# Fitting a nanobody to a methyltransferase DNA-binding domain

This site asks a binder to accommodate a loop tyrosine, part flat ring and part hydrogen-bonding hydroxyl, while covering nearby helices that mix hydrophobic and charged side chains. It belongs to the methylated-DNA-[protein]-cysteine S-methyltransferase DNA binding domain-containing protein from Katanobacteria, and the sequence shown may be one domain of it. All structures and binding outcomes here are computed, not measured.

Target: MIKKKVLKIVQMIPYGKVASYGQVALMAGIPRGARMVGQILRNTEEDILAGMDDLPWWRVINNAGRISIKGTKYHTPLMQKEKLAAEGIEVKDDLTFDIEKYRFRPSPDQLGKMGLDDKFIDLMVEKFFI

Starting nanobody: QVQLVESGGGLVQPGRSLRLSCAASGYTLSSSSSAWYRQAPGKQRELVASITILDITDYADSVKGRFTISRDNGKNTVYLQMNSLKPEDTAVYYCNVGNGAYWGQGTQVTVSS

A model of the two together, with the target as the first chain:
């Protein structure tokens, strides 16, 4: 199920690192799936309330390094900024930061261990890790 | 119910070593990332070291080369090996697991000549 795979990928993003929606999508085997990842994370707020406390949703950001969520009762732009700051990511008052300083960049071998298909490993490195 | 039992803190002289342990129950440490934070008096809590489920580690610049985070999945325990301790390492050290979800109560480390 694609939702389950997306959430598993998000679980693998380290403290103090971020991944773009496009990175998460590609790791889940969905090229061009950034919008779908965003939709999955918005819909997962009910699952977090139901005991999925350990999902680091705040580590997923747009590729420009801007906090762009509209916010809900439980997932707000300020909360995302605060959670990132607690992990050492300096978010400016305009809700931006240098994403390249904090981008999660696993090696090709590590991407393989995350379950990323070989055809997507080279694309991931080329598209996001230059 | 998630419980984190931290141990290994204490008073030591500069240059000595300590090993902190954080044993988890009610949560499987291999399912997420874990971290150690510290908070010195009058300062904000800071991330010291982290480890992912793929054993990718990272460290604050002030502790690189001196501290090592590790995890034993069989014992469901995360460790912080602290070598070459300095007075500026004096703080309450907190275990954090579940990608930020669960905090230990903290253990005091005091480095004093």
């Amino acid at each position: 199920m694609i939702k389950k795979k997306v959430l598993k990928i998000v679980q693998m993003i380290p403290y103090g690192k971020v991944a773009s929606y496009g990175q998460v999508a590609l790791m889940a085997g969905i090229p061009r799936g950034a919008r779908m990842v965003g939709q999955i994370l918005r819909n997962t707020e009910e699952d977090i309330l139901a005991g999925m406390d350990d999902l680091p949703w705040w580590r997923v950001i747009n590729n420009a390094g801007r906090i762009s969520i509209k916010g809900t009762k439980y997932h707000t732009p300020l909360m995302q900024k605060e959670k990132l700051a607690a992990e050492g990511i300096e978010v400016k008052d305009d809700l931006t930061f240098d994403i390249e300083k904090y981008r999660f960049r696993p090696s090709p071998d590590q991407l393989g261990k995350m379950g990323l298909d070989d055809k997507f490993i080279d694309l991931m490195v080329e598209k996001f890790f230059i | 119910q998630v419980q984190l039992v931290e141990s290994g803190g204490g008073l030591v002289q500069p240059g000595r070593s300590l090993r902190l342990s954080c044993a988890a129950s009610g949560y499987t440490l291999s399912s997420s990332s874990s971290a150690w934070y510290r908070q010195a008096p009058g300062k904000q809590r800071e991330l010291v070291a982290s480890i992912t489920i793929l054993d990718i580690t990272d460290y604050a610049d002030s502790v690189k080369g001196r501290f090592t985070i590790s995890r034993d999945n069989g014992k469901n325990t995360v460790y912080l090996q602290m070598n070459s301790l300095k007075p500026e390492d004096t703080a309450v050290y907190y275990c954090n697991v579940g990608n930020g979800a669960y905090w230990g109560q903290g253990t005091q480390v005091t480095v004093s000549s």

Numbering runs sequentially along each chain and follows no antibody scheme. At the start, binder S33, A35, Y37, L47, S50 and N96 surround target Y15. The binder's CDR2 loop reaches target M12, F104 and M114, while CDR3 meets target D54 and R59. Each trial alters the running best, initially this design, and is compared with it.

## Trial 1: I53->K and L54->F

In CDR2, binder I53 rests on target M12, and binder L54 on target M114. With lysine and phenylalanine in their places, the design is predicted to bind better and becomes the running best. K53 now meets target Q11, while F54 lies across target K8, Q11 and M12. The ring may cover this helix more fully, though either change could supply the gain.

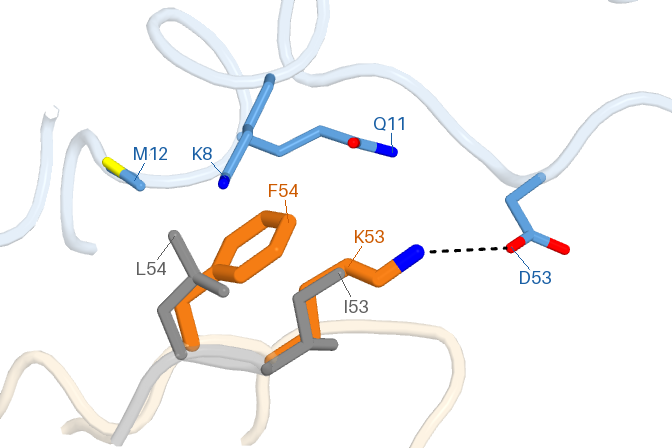
I53->K and L54->F near target K8, Q11 and M12, with the old binder overlaid on the new pose (old side chains gray, new orange, target blue). Throughout, dashed lines are the polar contacts of just the one model drawn; the text goes by what most predictions agree on, which may be fewer bonds.

## Trial 2: N96->R and V97->L

Binder N96 hydrogen-bonds to target Y15, which binder V97 only grazes. Computed binding goes down sharply with arginine and leucine. R96 loses that bond and gains one to the backbone of target A86, while L97 bonds to Y15 through its backbone. Binder Y37 loses its contacts with both target residues, suggesting that arginine displaces it.

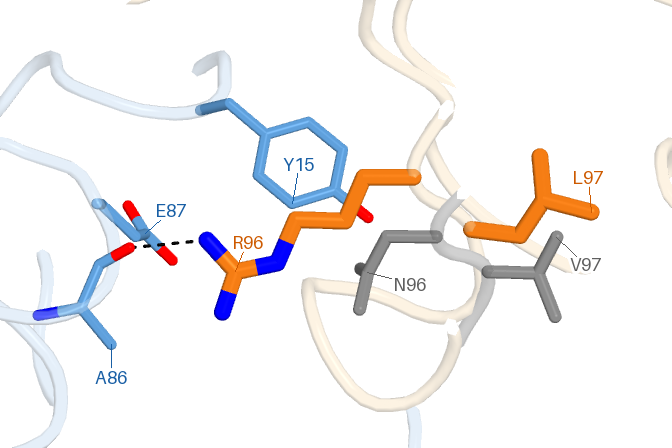
N96->R and V97->L beside target Y15, A86 and E87.

## Trial 3: S50->L

Binder S50 sits against target Y15. With leucine, predicted affinity is much lower, and no reliable pose emerges. There is probably too little room beside the tyrosine for a larger side chain.

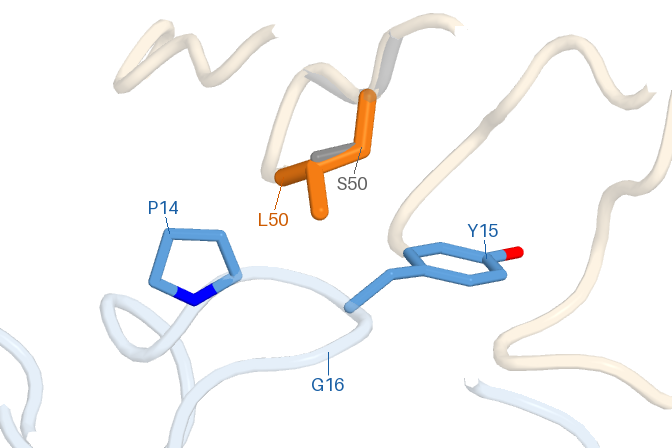
S50->L overlaid on the earlier pose, with target P14, Y15 and G16.

## Trial 4: S31->N and A35->M

In CDR1, S31 has no steady partner, while A35 touches target Y15. The asparagine and methionine variant comes out behind in the prediction. N31 reaches target D54 and M35 contacts Y15, but binder S33 and Y37 stop packing against that ring. Methionine may crowd its neighbors, at a cost that several new hydrogen bonds do not repay.

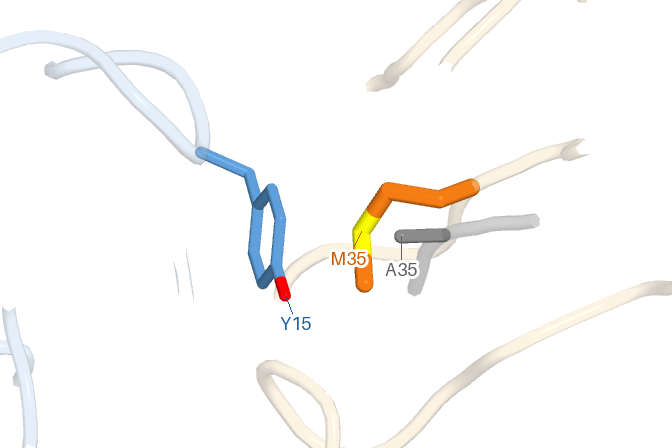
A35->M beside target Y15.

## Trial 5: S31->T and F54->M

Threonine replaces the unengaged binder S31, and methionine replaces the ring covering target K8, Q11 and M12. The predicted effect is strongly negative. M54 keeps the same partners and T31 merely brushes target D54, so the contacts do not explain the loss.

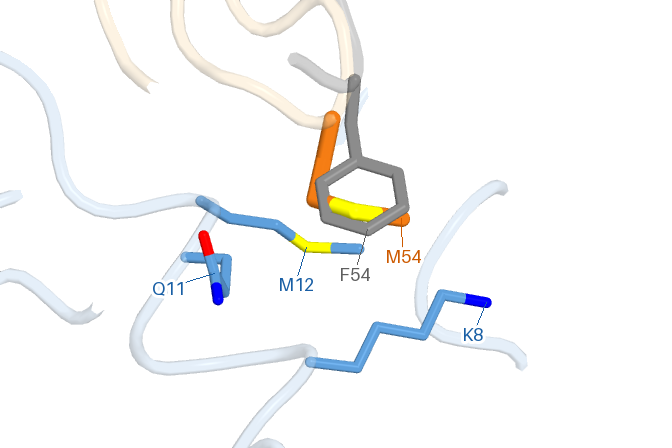
F54->M against target K8, Q11 and M12.

## Trial 6: F54->I

Here only binder F54 changes, trading its ring on target K8, Q11 and M12 for a branched chain. The variant is predicted to bind far worse and cannot be placed with confidence. A flat aromatic face seems to suit this helix, consistent with the poorer showing of designs carrying leucine or methionine.

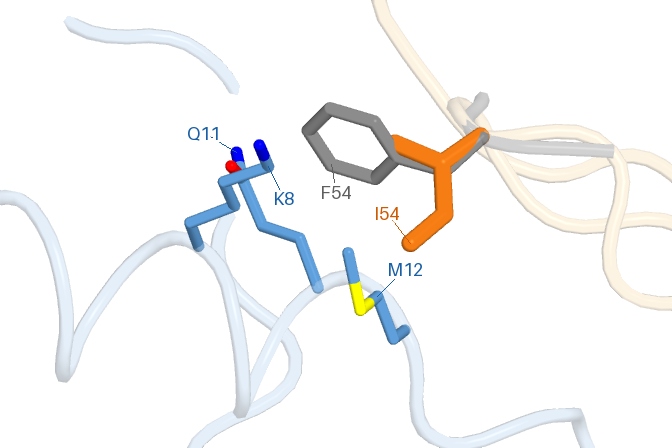
F54->I overlaid on the earlier pose, with target K8, Q11 and M12.

## Trial 7: S32->T and N96->E

Binder S32 grazes target D54, and binder N96 bonds to target Y15. With threonine and glutamate, computed binding falls steeply and the pose becomes uncertain. A longer, charged side chain may fit poorly beside Y15, although threonine could share the blame.

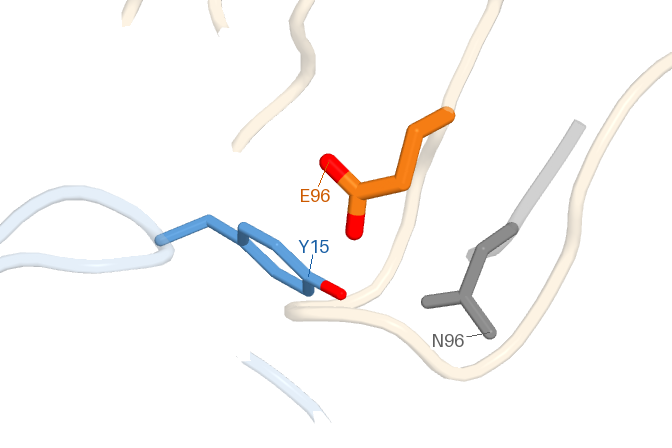
N96->E beside target Y15.

## Trial 8: S50->I and N96->I

Binder S50 and N96, both polar neighbors of target Y15, become isoleucine. Predicted affinity is far lower, with no dependable pose. Isoleucine adds bulk and its side chain cannot hydrogen-bond, either of which could spoil the fit around the tyrosine.

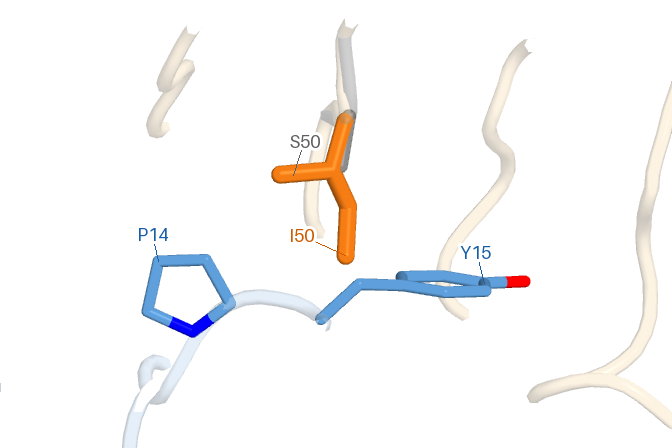
S50->I overlaid on the earlier pose, with target P14 and Y15.

## Trial 9: G98->K

Binder G98 lies at the edge of contact with target Y15 and D54. Lysine comes out far behind in the prediction, leaving the binding geometry unresolved. Despite the nearby acid, CDR3 may need glycine's small size or backbone freedom more than a positive charge.

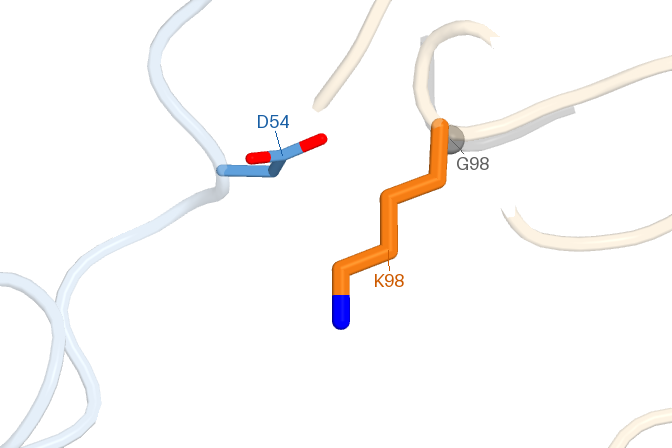
G98->K overlaid on the earlier pose, near target D54.

## Trial 10: D58->N and G100->L

Binder D58 touches target P14 and K17, while binder G100 offers target Y15 only a backbone hydrogen bond. With asparagine and leucine, computed binding goes up, and both changes enter the running best.

N58 keeps the old contacts and adds a bond to the Y15 backbone. L100 retains the backbone bond and nestles among target Y15, W58, K83, A86 and E87. Leucine plausibly fills space that glycine leaves empty, meeting aromatic rings and the carbon stems of charged residues, but the two contributions cannot be separated.

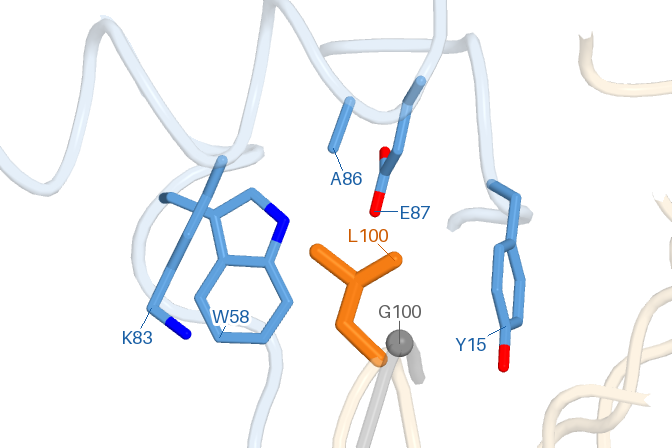
G100->L among target Y15, W58, K83, A86 and E87.

## Trial 11: S32->Y and L100->R

Binder S32 now hydrogen-bonds to target D54, and binder L100 occupies the hollow beside target W58. Tyrosine and arginine have a large negative predicted effect. Y32 touches D54 without the bond, and R100 retains only target A86. Lost hydrophobic packing is a likely cause, perhaps compounded by the missing bonds.

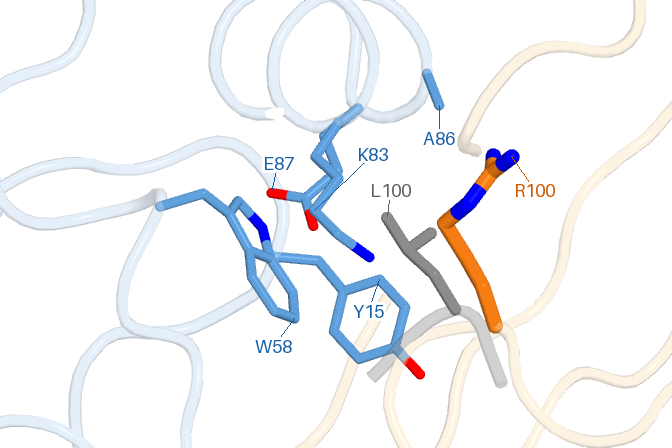
L100->R with target Y15, W58, K83, A86 and E87.

## Trial 12: N96->D and G98->A

Aspartate replaces binder N96, which bonds to target Y15, and alanine replaces the scarcely engaged binder G98. Predicted affinity is lower. D96 and the A98 backbone both bond to Y15, but binder Y27, S32 and N99 lose their bonds to target D54. N99 gains bonds to target K83, suggesting an unfavorable shift of CDR3.

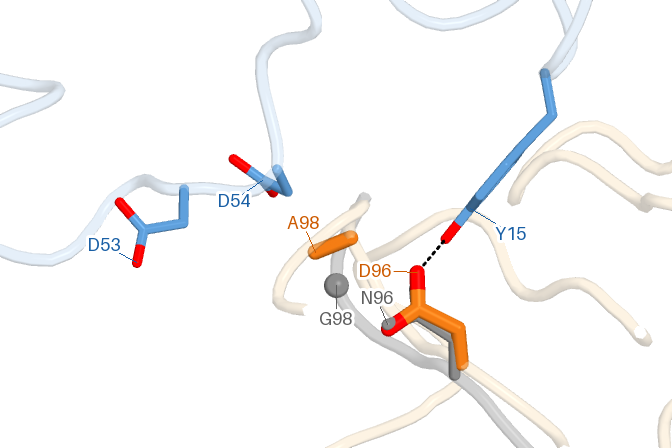
N96->D and G98->A near target Y15, D53 and D54.

## Trial 13: L100->F

Binder L100 contacts target Y15, W58, K83, A86 and E87. The phenylalanine variant is predicted to bind worse. It keeps most of these partners but loses K83 and the backbone bond to Y15. The hollow apparently accommodates leucine more readily than a larger, rigid ring.

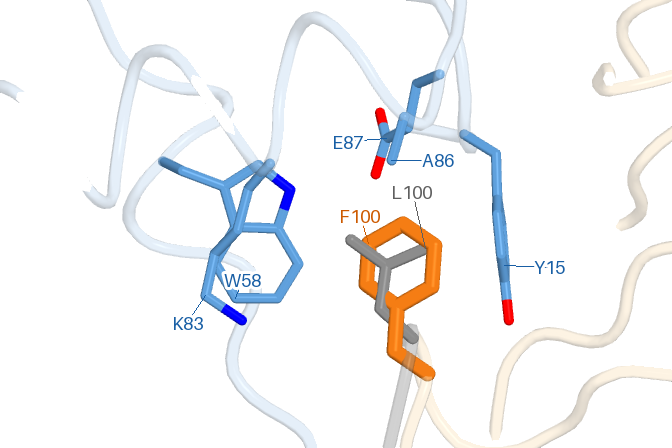
L100->F among target Y15, W58, K83, A86 and E87.

## Trial 14: K53->I and G98->N

Binder K53 hydrogen-bonds to target Q11, while binder G98 skims target Y15 and D54. Isoleucine and asparagine send computed binding sharply down, and no trustworthy pose remains. The result fits a need for glycine at 98, though removing the lysine may also matter.

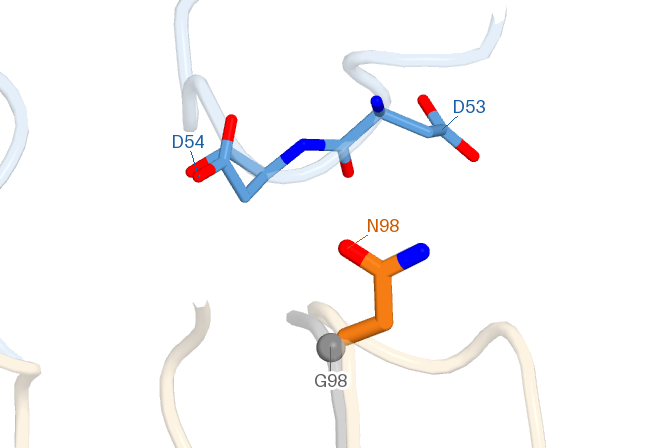
G98->N near target D53 and D54.

## Trial 15: A35->N and N58->Q

Binder A35 touches target Y15, and binder N58 bonds to its backbone beside target P14 and K17. With asparagine and glutamine, the design comes out far behind in the prediction. Its placement is uncertain, but both changes lengthen side chains where space may be tight.

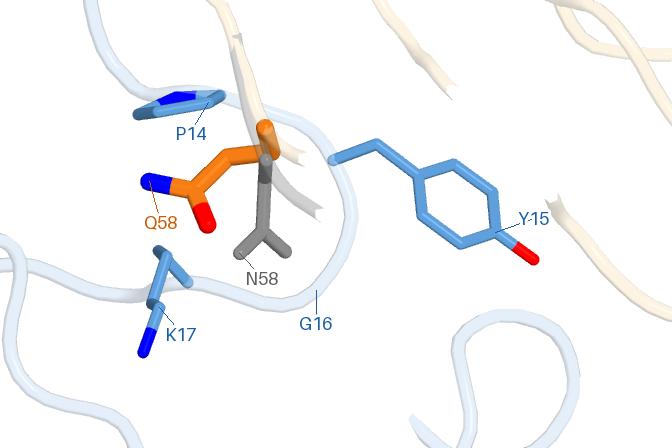
N58->Q with target P14, Y15, G16 and K17.

## Trial 16: I56->F

Binder I56 lies on a hydrophobic patch formed by target M12, P14, F104 and M114. Predicted affinity is higher with phenylalanine, which joins the running best. F56 gives up P14 but adds target P106, Q110 and L111, and binder F54 also reaches M114. Broader nonpolar coverage probably outweighs the lost bond between binder K53 and target Q11.

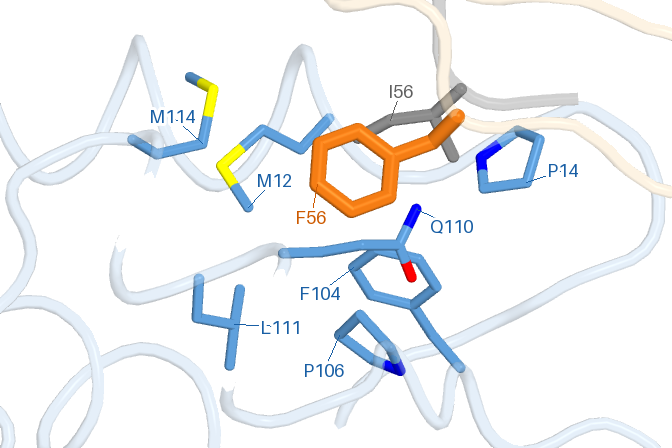
I56->F with target M12, P14, F104, P106, Q110, L111 and M114.

## Trial 17: L29->I and K53->I

Binder L29 has no stable target contact, and binder K53 now only brushes target Q11. Making both isoleucine has a negative predicted effect. I29 stays unengaged, while I53 meets target M12 and binder T52 loses it. Binder S32 and S50 also lose hydrogen bonds, so a rearrangement may outweigh the contacts gained elsewhere.

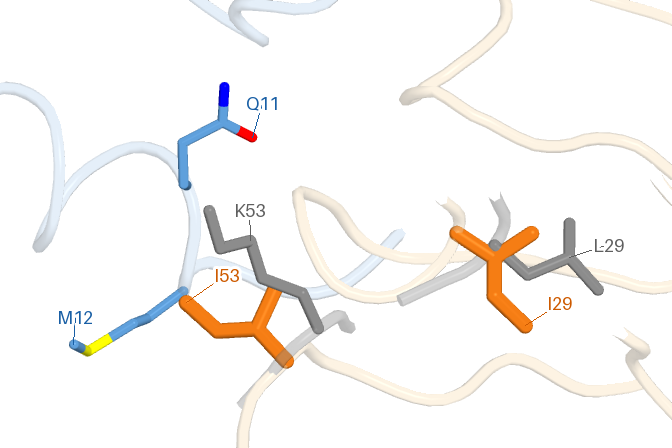
L29->I and K53->I, with target Q11 and M12.

## What the target wants from a binder

The overall best design comes from trial 16. It carries I53->K, L54->F, I56->F, D58->N and G100->L, has a confidently modeled interface, and is predicted to bind far better than the start.

Final nanobody: QVQLVESGGGLVQPGRSLRLSCAASGYTLSSSSSAWYRQAPGKQRELVASITKFDFTNYADSVKGRFTISRDNGKNTVYLQMNSLKPEDTAVYYCNVGNLAYWGQGTQVTVSS

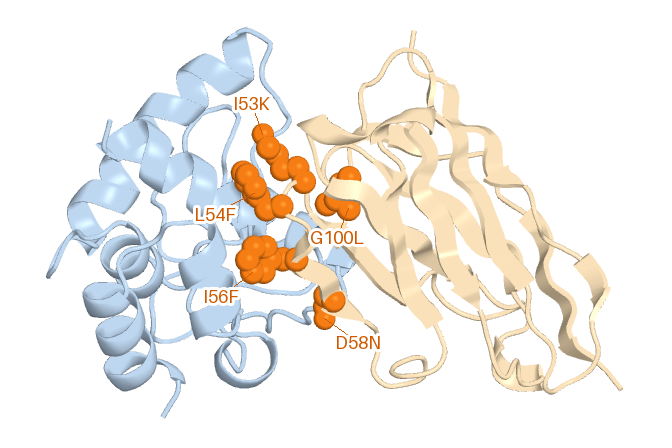
The final complex, with target pale blue, binder pale orange and side chains that differ from the start as orange spheres.

The predictions favor a close fit around target Y15: small residues at binder 35 and 50, asparagines for hydrogen bonding at 58 and 96, and an undisturbed Y37. Farther out, they favor hydrophobic bulk of the appropriate shape. Phenylalanine suits binder 54, over target K8, Q11 and M12, and binder 56, on the patch around target F104. Leucine is preferred at binder 100, beside target W58.

The predictions disfavor extra bulk or charge in the residues hugging Y15, replacing binder G98, aliphatic chains at binder 54, and a ring or arginine at binder 100. The preferences at binder 50, 54, 56, 98 and 100 have support from single changes, while the others rest on paired changes and are less certain.